Designing an antibody against a DUF1232 domain-containing protein

This site asks an antibody to handle mixed chemistry: a largely helical surface where alanines and larger aliphatic side chains lie beside acidic and basic ones. Covering the nonpolar patches displaces water, but any charge buried along the way needs a partner. The target is a DUF1232 domain-containing protein from Alphaproteobacteria. All structures and outcomes here are computed predictions, with none measured by experiment.

Target sequence: MTNPSTPTLKVEFELSESDLAFFRDRLDKAREDRADLDESRITAGVADMISKALASNPPEFVRSRLGQLGPLIGMLDDADWKLEGEDRERVLNALAYFSDPEDLIPDATPGIGYVDDAIMIELVAGGLAPELEAYADFVAHREDLKTPEATEMPPLEDVRKVMQNRMRRRRGRAKAGGSWGHSTGSVHHYF

Starting Fv: VH: QVQLLQSGAELVRPGASVTLSCKASGYTFTSHAMHWVKQTPVRGLDWIGAFVPIANLSASNQKVKGRAILTADKSSSTAYMELRSLTSEDSAVYYCTRDRNGSDPDVWGTGTTVTVSS VL: DVLMTQTPLSLPVSLGGQASISCRSSQSLLYNNTYDLLEWYLQKPGQSPKLLIYKVSNRASGVPDRFSGSGSGTDFTLKISRVETEDLGVYYCFQSRQLPYTFGGGTKLEIK

Predicted complex (target, then binder):
Amino acid sequence: MTNPSTPTLKVEFELSESDLAFFRDRLDKAREDRADLDESRITAGVADMISKALASNPPEFVRSRLGQLGPLIGMLDDADWKLEGEDRERVLNALAYFSDPEDLIPDATPGIGYVDDAIMIELVAGGLAPELEAYADFVAHREDLKTPEATEMPPLEDVRKVMQNRMRRRRGRAKAGGSWGHSTGSVHHYF
Amino acid sequence: QVQLLQSGAELVRPGASVTLSCKASGYTFTSHAMHWVKQTPVRGLDWIGAFVPIANLSASNQKVKGRAILTADKSSSTAYMELRSLTSEDSAVYYCTRDRNGSDPDVWGTGTTVTVSS
Amino acid sequence: DVLMTQTPLSLPVSLGGQASISCRSSQSLLYNNTYDLLEWYLQKPGQSPKLLIYKVSNRASGVPDRFSGSGSGTDFTLKISRVETEDLGVYYCFQSRQLPYTFGGGTKLEIK
């Protein structure tokens, strides 16, 4: 009754505030260097970086993080989502680091080259959590509209507006909470 | 053992669209990008774009921006290229090719001939 | 766009002789200070292209050692010693350092 299993290794580590500052500085520099790059160069550069990172045959935890960049590009290209204005610029700015090989932490970094890429992706995804969550819910609703049970579901355009308003509201609370660190989080609200 | 089976020849009219398919076998489809390359006798080989299945992303040559749509179906290990608003300049042989190391296409399909004529 | 210039366009050669094909890029192909992203392909008549050399000098699986690649930065060379009939066709260099990826114009290797 036992299934043969592939051994797994779970590795967890914590980054100090100074470690996080190193990665944040790299992200900030890439945003400053972004300047007049057009969108197609940013999105294509990210695809190019992912393709090249896969060539090193990285561990699964890196590979899965590379996949997390997909929804960020997907929301830029999704004609139904219609991401515009400042909302669009936030996503483009967050992707800037990955679009230029000169900004990447060199693969020759001792012992942790591709781990650094995974950390950067986690930082970007964390900073855009409201965007990612709203887009994922939108995509799920759009897929549900394709089922026979969908006859009473809200139209896609109404869902888009609701999800984007939720995204902006959540983003405002995150900004009010401060920098990359924790806000004061000891207050509990139960309804 | 790696194989890329391309769809058959297409005869289409100007202004129409065509979708070419490329079915992969013999490797893990999501571990490699898939490139599309155009060939004509005059211009030789022209890179059109690539699709990265693990991230569901594509990049394409600016010369075909908005006209070439690169997608894939992971469950069938099939890559697709839709080329819209065809002109006689799109008459060519189109190859799909697997990216072995992220930057070096190594296995090529047999090609699909597209002929655009009025 | 990175312009890839191959010379010569046509290269007649005697069987058993040597061939040398040049590829020059308009920009450096060095990627992330690690390696140059330059490949060589051969397309035999009626066939799809096949990879010969990747990252300047590495022979793809099954490629005979009479094929060798060299160069760096913007200047690259493919050399073929002891040319055989199976080597005839069109040779293309290719760069993937910068989008859009680009091919050279091709060099046709043919018998004198």

HC and LC mark the binder's heavy and light chains, each numbered sequentially. At the start, CDR-H2 lies against target A44, A47, I50, R63 and I73, while CDR-H3 meets target S51 and A55. The LC holds the charged patch of target D48, K52 and E102. Each variant is built on, and compared with, the best design so far, called the parent sequence.

Variant 1. LC N32D changes a CDR-L1 asparagine that grazes target P101 and the loop from L104 to D107. The swap is predicted to diminish binding and is dropped. No reliable pose emerges, so repulsion between the new carboxylate and target D107 is only a possibility.

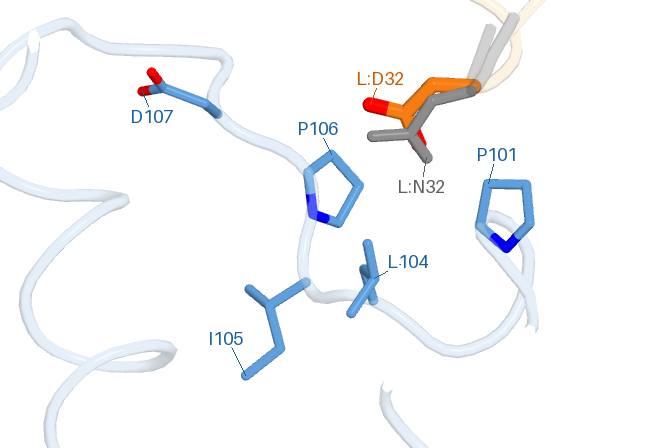
LC N32D beside target P101 and L104 to D107, with the old side chain gray, the new one orange and target residues blue. Only one of the repeated predictions is pictured each time, with dashes for its possible hydrogen bonds; the text follows the consensus of the predictions, so the two can differ.

Variant 2. HC S31D + D99A alters a CDR-H1 serine that brushes target L54 and R63, and a CDR-H3 aspartate in marginal contact with target S51. The modelled interface improves, and this becomes the parent sequence. HC D31 forms a salt bridge with target R63, while HC A99 has no stable contact. The charge pair is a plausible cause, but neither swap is tested alone.

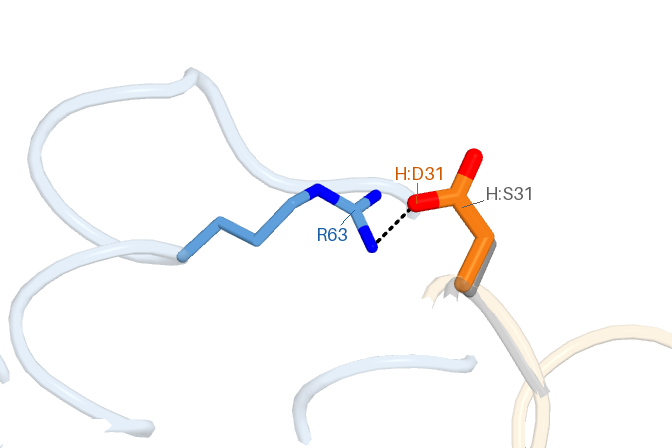
HC S31D with target R63.

Variant 3. HC A55G removes a CDR-H2 methyl group from a residue lightly touching target I50, L66, G67 and G70. The calculation disfavors it, so alanine stays. Glycine keeps only the faint contacts with target G67 and G70, and probably costs some nonpolar surface while loosening the loop.

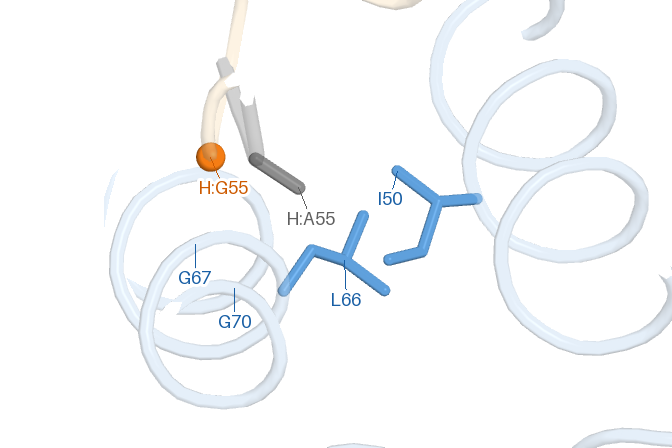
HC A55G near target I50, L66, G67 and G70.

Variant 4. HC I54Q puts an amide in CDR-H2, where isoleucine rests against target L54 and R63. This is a poorer predicted binder and is set aside. Glutamine retains the packing on target L54 alone. HC A55 settles onto target I50, but HC V52 loses that residue and the HC D31 salt bridge breaks, suggesting that isoleucine helps seat its neighbors.

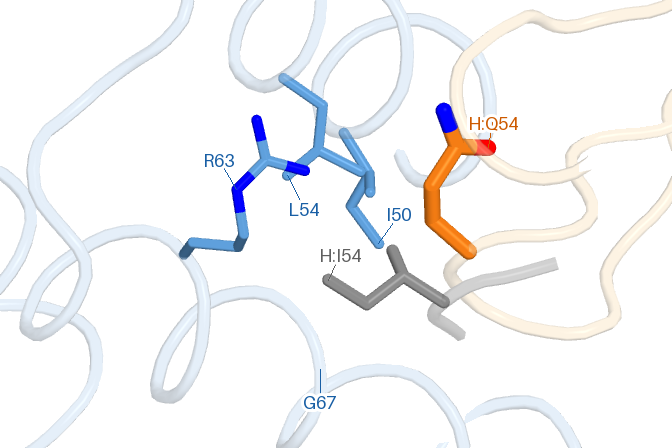
HC I54Q among target I50, L54, R63 and G67.

Variant 5. LC Y31G deletes the CDR-L1 ring that lies against target K52 and P101. The change is predicted to be harmful, and tyrosine is retained. Glycine makes no lasting contact, and LC L37 also comes away from target K52. The ring and the leucine likely work together to enclose the lysine's aliphatic stem.

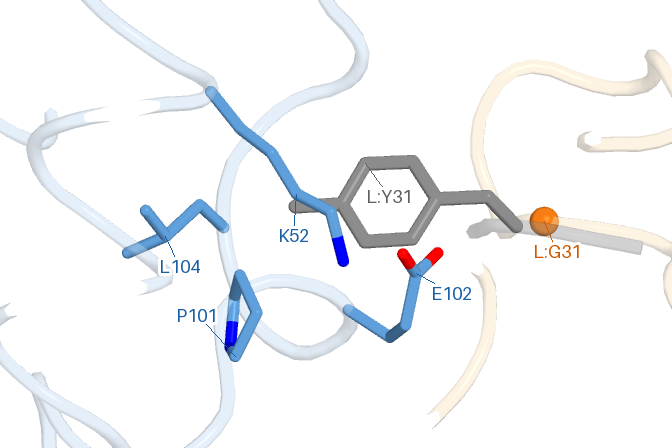
LC Y31G with target K52, P101, E102 and L104.

Variant 6. HC L57F replaces the CDR-H2 leucine nestled against target A47 and I73. The modelled interface deteriorates sharply, leaving the parent sequence in place. The variant cannot be placed with confidence, though a rigid ring may simply be too bulky between these helical residues.

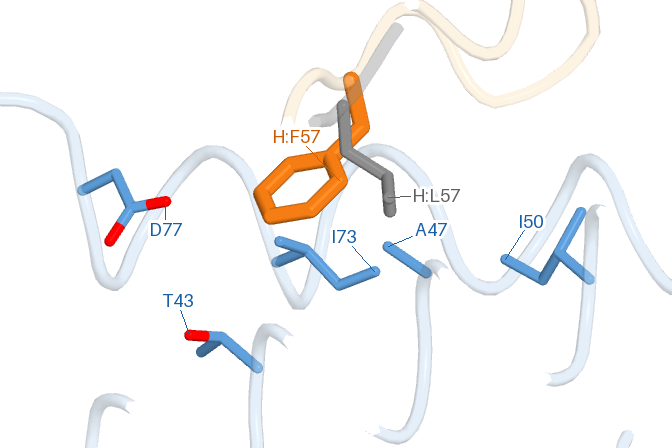
HC L57F near target T43, A47, I50, I73 and D77.

Variant 7. HC I54R exchanges the isoleucine on target L54 and R63 for a long, basic side chain. It is strongly disfavored by the calculation and discarded. There is no trustworthy pose to inspect, but a positive charge beside target R63 could compound the loss of compact nonpolar packing.

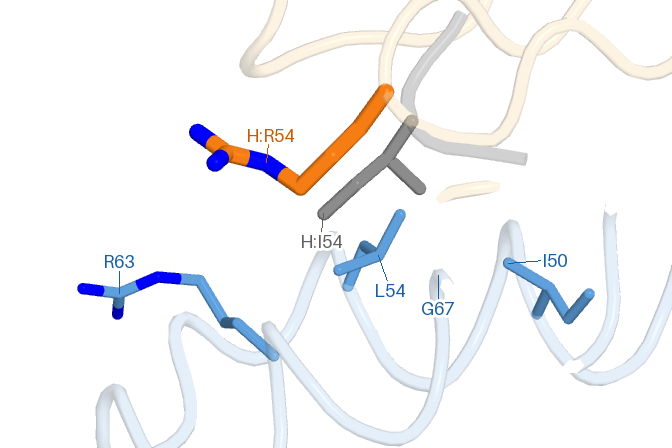
HC I54R with target I50, L54, R63 and G67.

Variant 8. LC D36N neutralizes a CDR-L1 aspartate that has no persistent contact with the target. The swap is predicted to be harmless but brings no clear gain, so it is not kept. Asparagine is equally unengaged, and this charge seems to matter little to the interface.

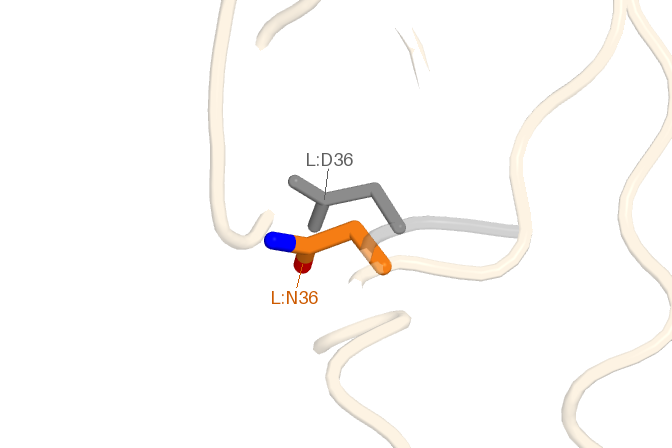
LC D36N, with no target residue near enough to draw.

Variant 9. HC I54K + N101F changes the isoleucine on target L54 and R63, together with a CDR-H3 asparagine that rests on target A55 and shares a backbone hydrogen bond with it. The pair is predicted to diminish binding, and neither is adopted. HC K54 keeps both contacts but brings its charge close to target R63. HC F101 lies on target A55 and N57 without the hydrogen bond. Repulsion would fit the arginine result, although either swap could be responsible.

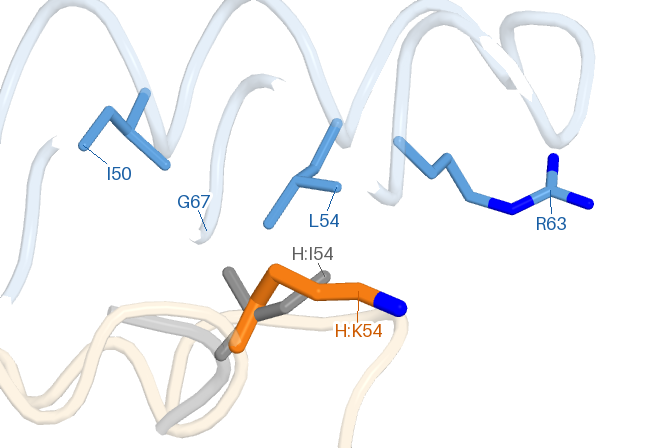
HC I54K beside target I50, L54, R63 and G67.

Variant 10. HC V52N substitutes a polar side chain of similar size for the CDR-H2 valine covering target A47 and I50. The result is a much poorer predicted binder, so valine remains. With no dependable pose, the explanation is tentative: an amide on this nonpolar patch would shed water without finding good hydrogen-bond partners.

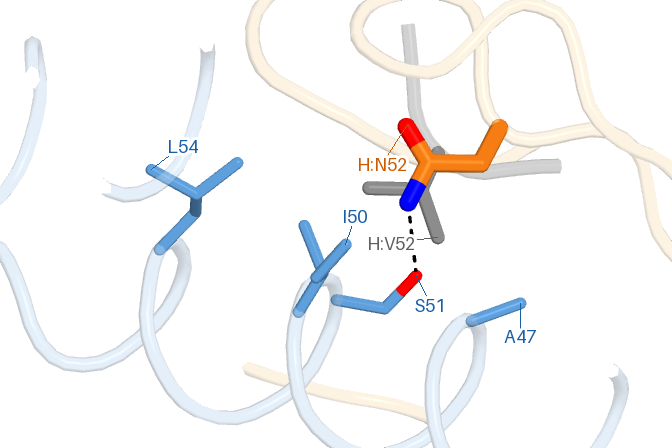
HC V52N facing target A47, I50, S51 and L54.

Variant 11. LC N32S shortens the asparagine that skims target P101, L104, I105 and P106. Predicted binding is essentially unchanged, and the parent sequence stands. Serine just reaches target P106 and D107. Since this neutral residue is tolerated, the earlier cost of aspartate more likely reflects its charge than the loss of the amide.

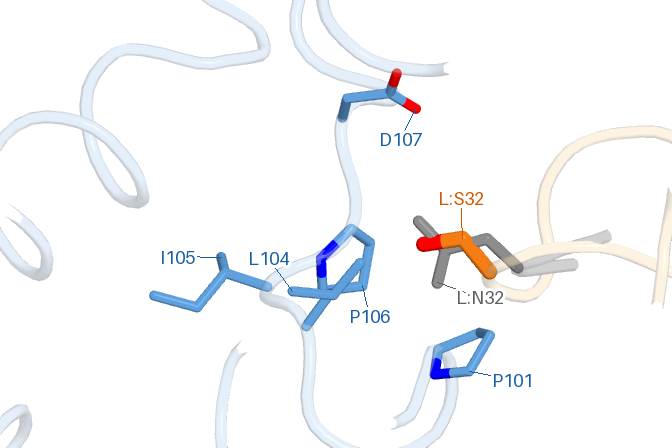
LC N32S alongside target P101 and L104 to D107.

Variant 12. HC G102L adds a branched side chain in CDR-H3, where the glycine backbone hydrogen-bonds to target S51. The swap is predicted to boost binding greatly and enters the parent sequence. Leucine lies against target S56, and its backbone now bonds to that of target A55. HC N101 gains packing on target N57, and HC S103 hydrogen-bonds to the same residue. The benefit probably comes from reseating this stretch of the loop around the end of the target helix, as well as from leucine's own contact.

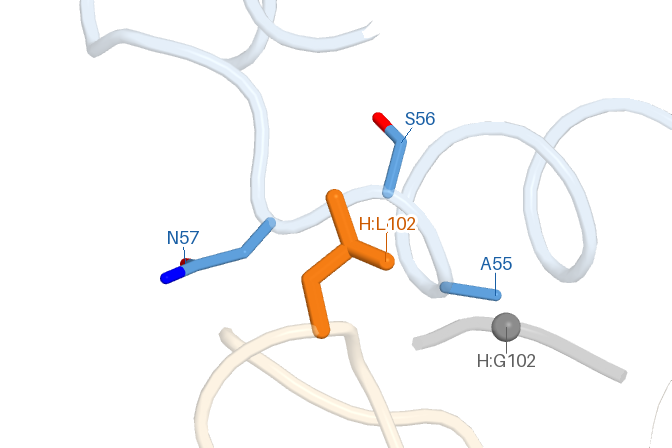
HC G102L with target A55, S56 and N57, the old binder overlaid on the new pose.

Variant 13. LC Q98G strips the side chain from a CDR-L3 glutamine with no sustained target contact. The calculation favors it, and it is carried forward. Glycine makes no stable contact either, so the contacts do not explain the gain. Extra backbone freedom might ease the fit of the flanking LC R97 and L99, which do engage the target.

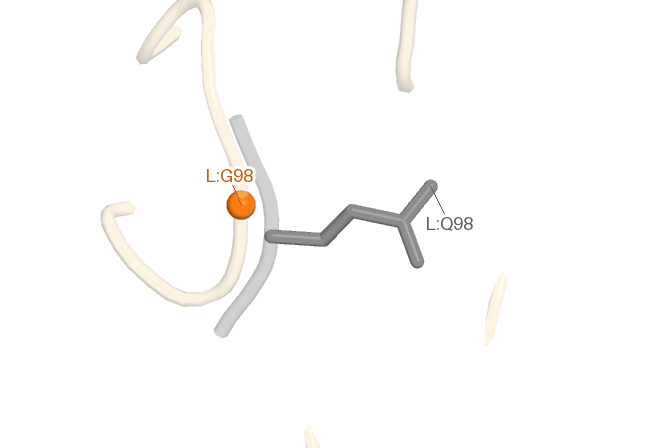
LC Q98G, with no target residue within drawing range.

Variant 14. HC V52L + I54V enlarges the valine on target A47 and I50 and trims the isoleucine on target R63. The modelled interface deteriorates badly, and both swaps are dropped. Each residue keeps its contacts, with HC L52 adding target S51 and HC V54 adding target L54. However, HC L57, A59 and N101 lose their packing on target V46, A44 and A55, respectively. The reshaped loop may prop other contacts apart, though the two swaps cannot be judged separately.

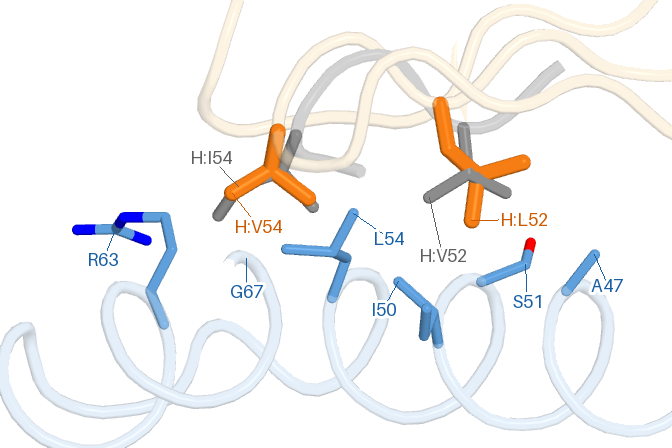
HC V52L + I54V against target A47, I50, S51, L54, R63 and G67.

Variant 15. HC S103T adds a methyl group to the CDR-H3 serine that hydrogen-bonds to target N57. The calculation is indifferent, and serine stays. Threonine makes the same bond, which suggests that either hydroxyl side chain serves.

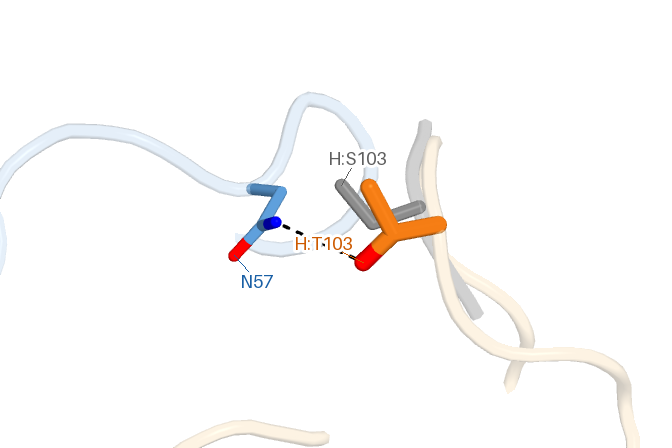
HC S103T with target N57.

The best design is variant 13, carrying HC S31D + D99A + G102L and LC Q98G. It is a far better predicted binder than the starting Fv, and its interface is modelled with confidence.

Final Fv: VH: QVQLLQSGAELVRPGASVTLSCKASGYTFTDHAMHWVKQTPVRGLDWIGAFVPIANLSASNQKVKGRAILTADKSSSTAYMELRSLTSEDSAVYYCTRARNLSDPDVWGTGTTVTVSS VL: DVLMTQTPLSLPVSLGGQASISCRSSQSLLYNNTYDLLEWYLQKPGQSPKLLIYKVSNRASGVPDRFSGSGSGTDFTLKISRVETEDLGVYYCFQSRGLPYTFGGGTKLEIK

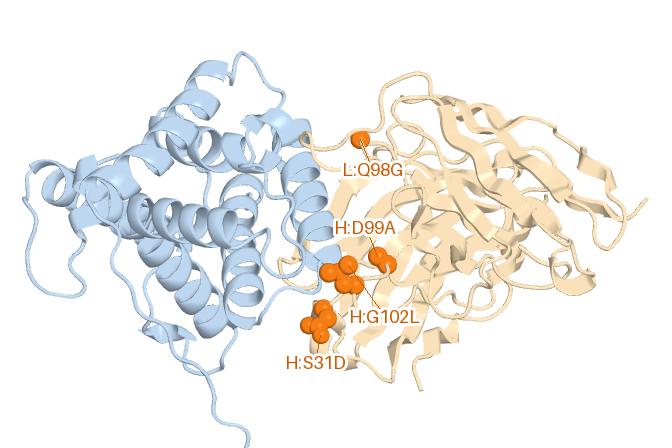
The final complex, with the target pale blue, the binder pale orange and side chains that differ from the start as orange spheres.

For this target, the predictions favor closely fitted aliphatic side chains in CDR-H2: HC V52 on target A47 and I50, HC I54 on target R63, and HC L57 on target V46, A47 and I73, with alanine preferred to glycine at HC 55. The favored design also pairs acidic HC D31 with target R63, though that gain is seen only together with HC D99A. In CDR-H3, the calculation prefers leucine to glycine at HC 102, against target A55 and S56, and accepts serine or threonine at HC 103 for target N57.

On the LC, the predictions favor keeping the ring of Y31 over target K52 and P101, a small neutral residue at LC 32, and glycine at LC 98. The modelled complex also gives the target's charges polar partners, none of them varied here: LC Y101 for D48, the LC S96 backbone for K52, and LC R97 for E102. The changes to avoid, by these predictions, are polar residues at HC 52 or 54, positive charge near target R63, an aromatic ring at HC 57, an acid at LC 32, and resizing HC 52 and 54 together.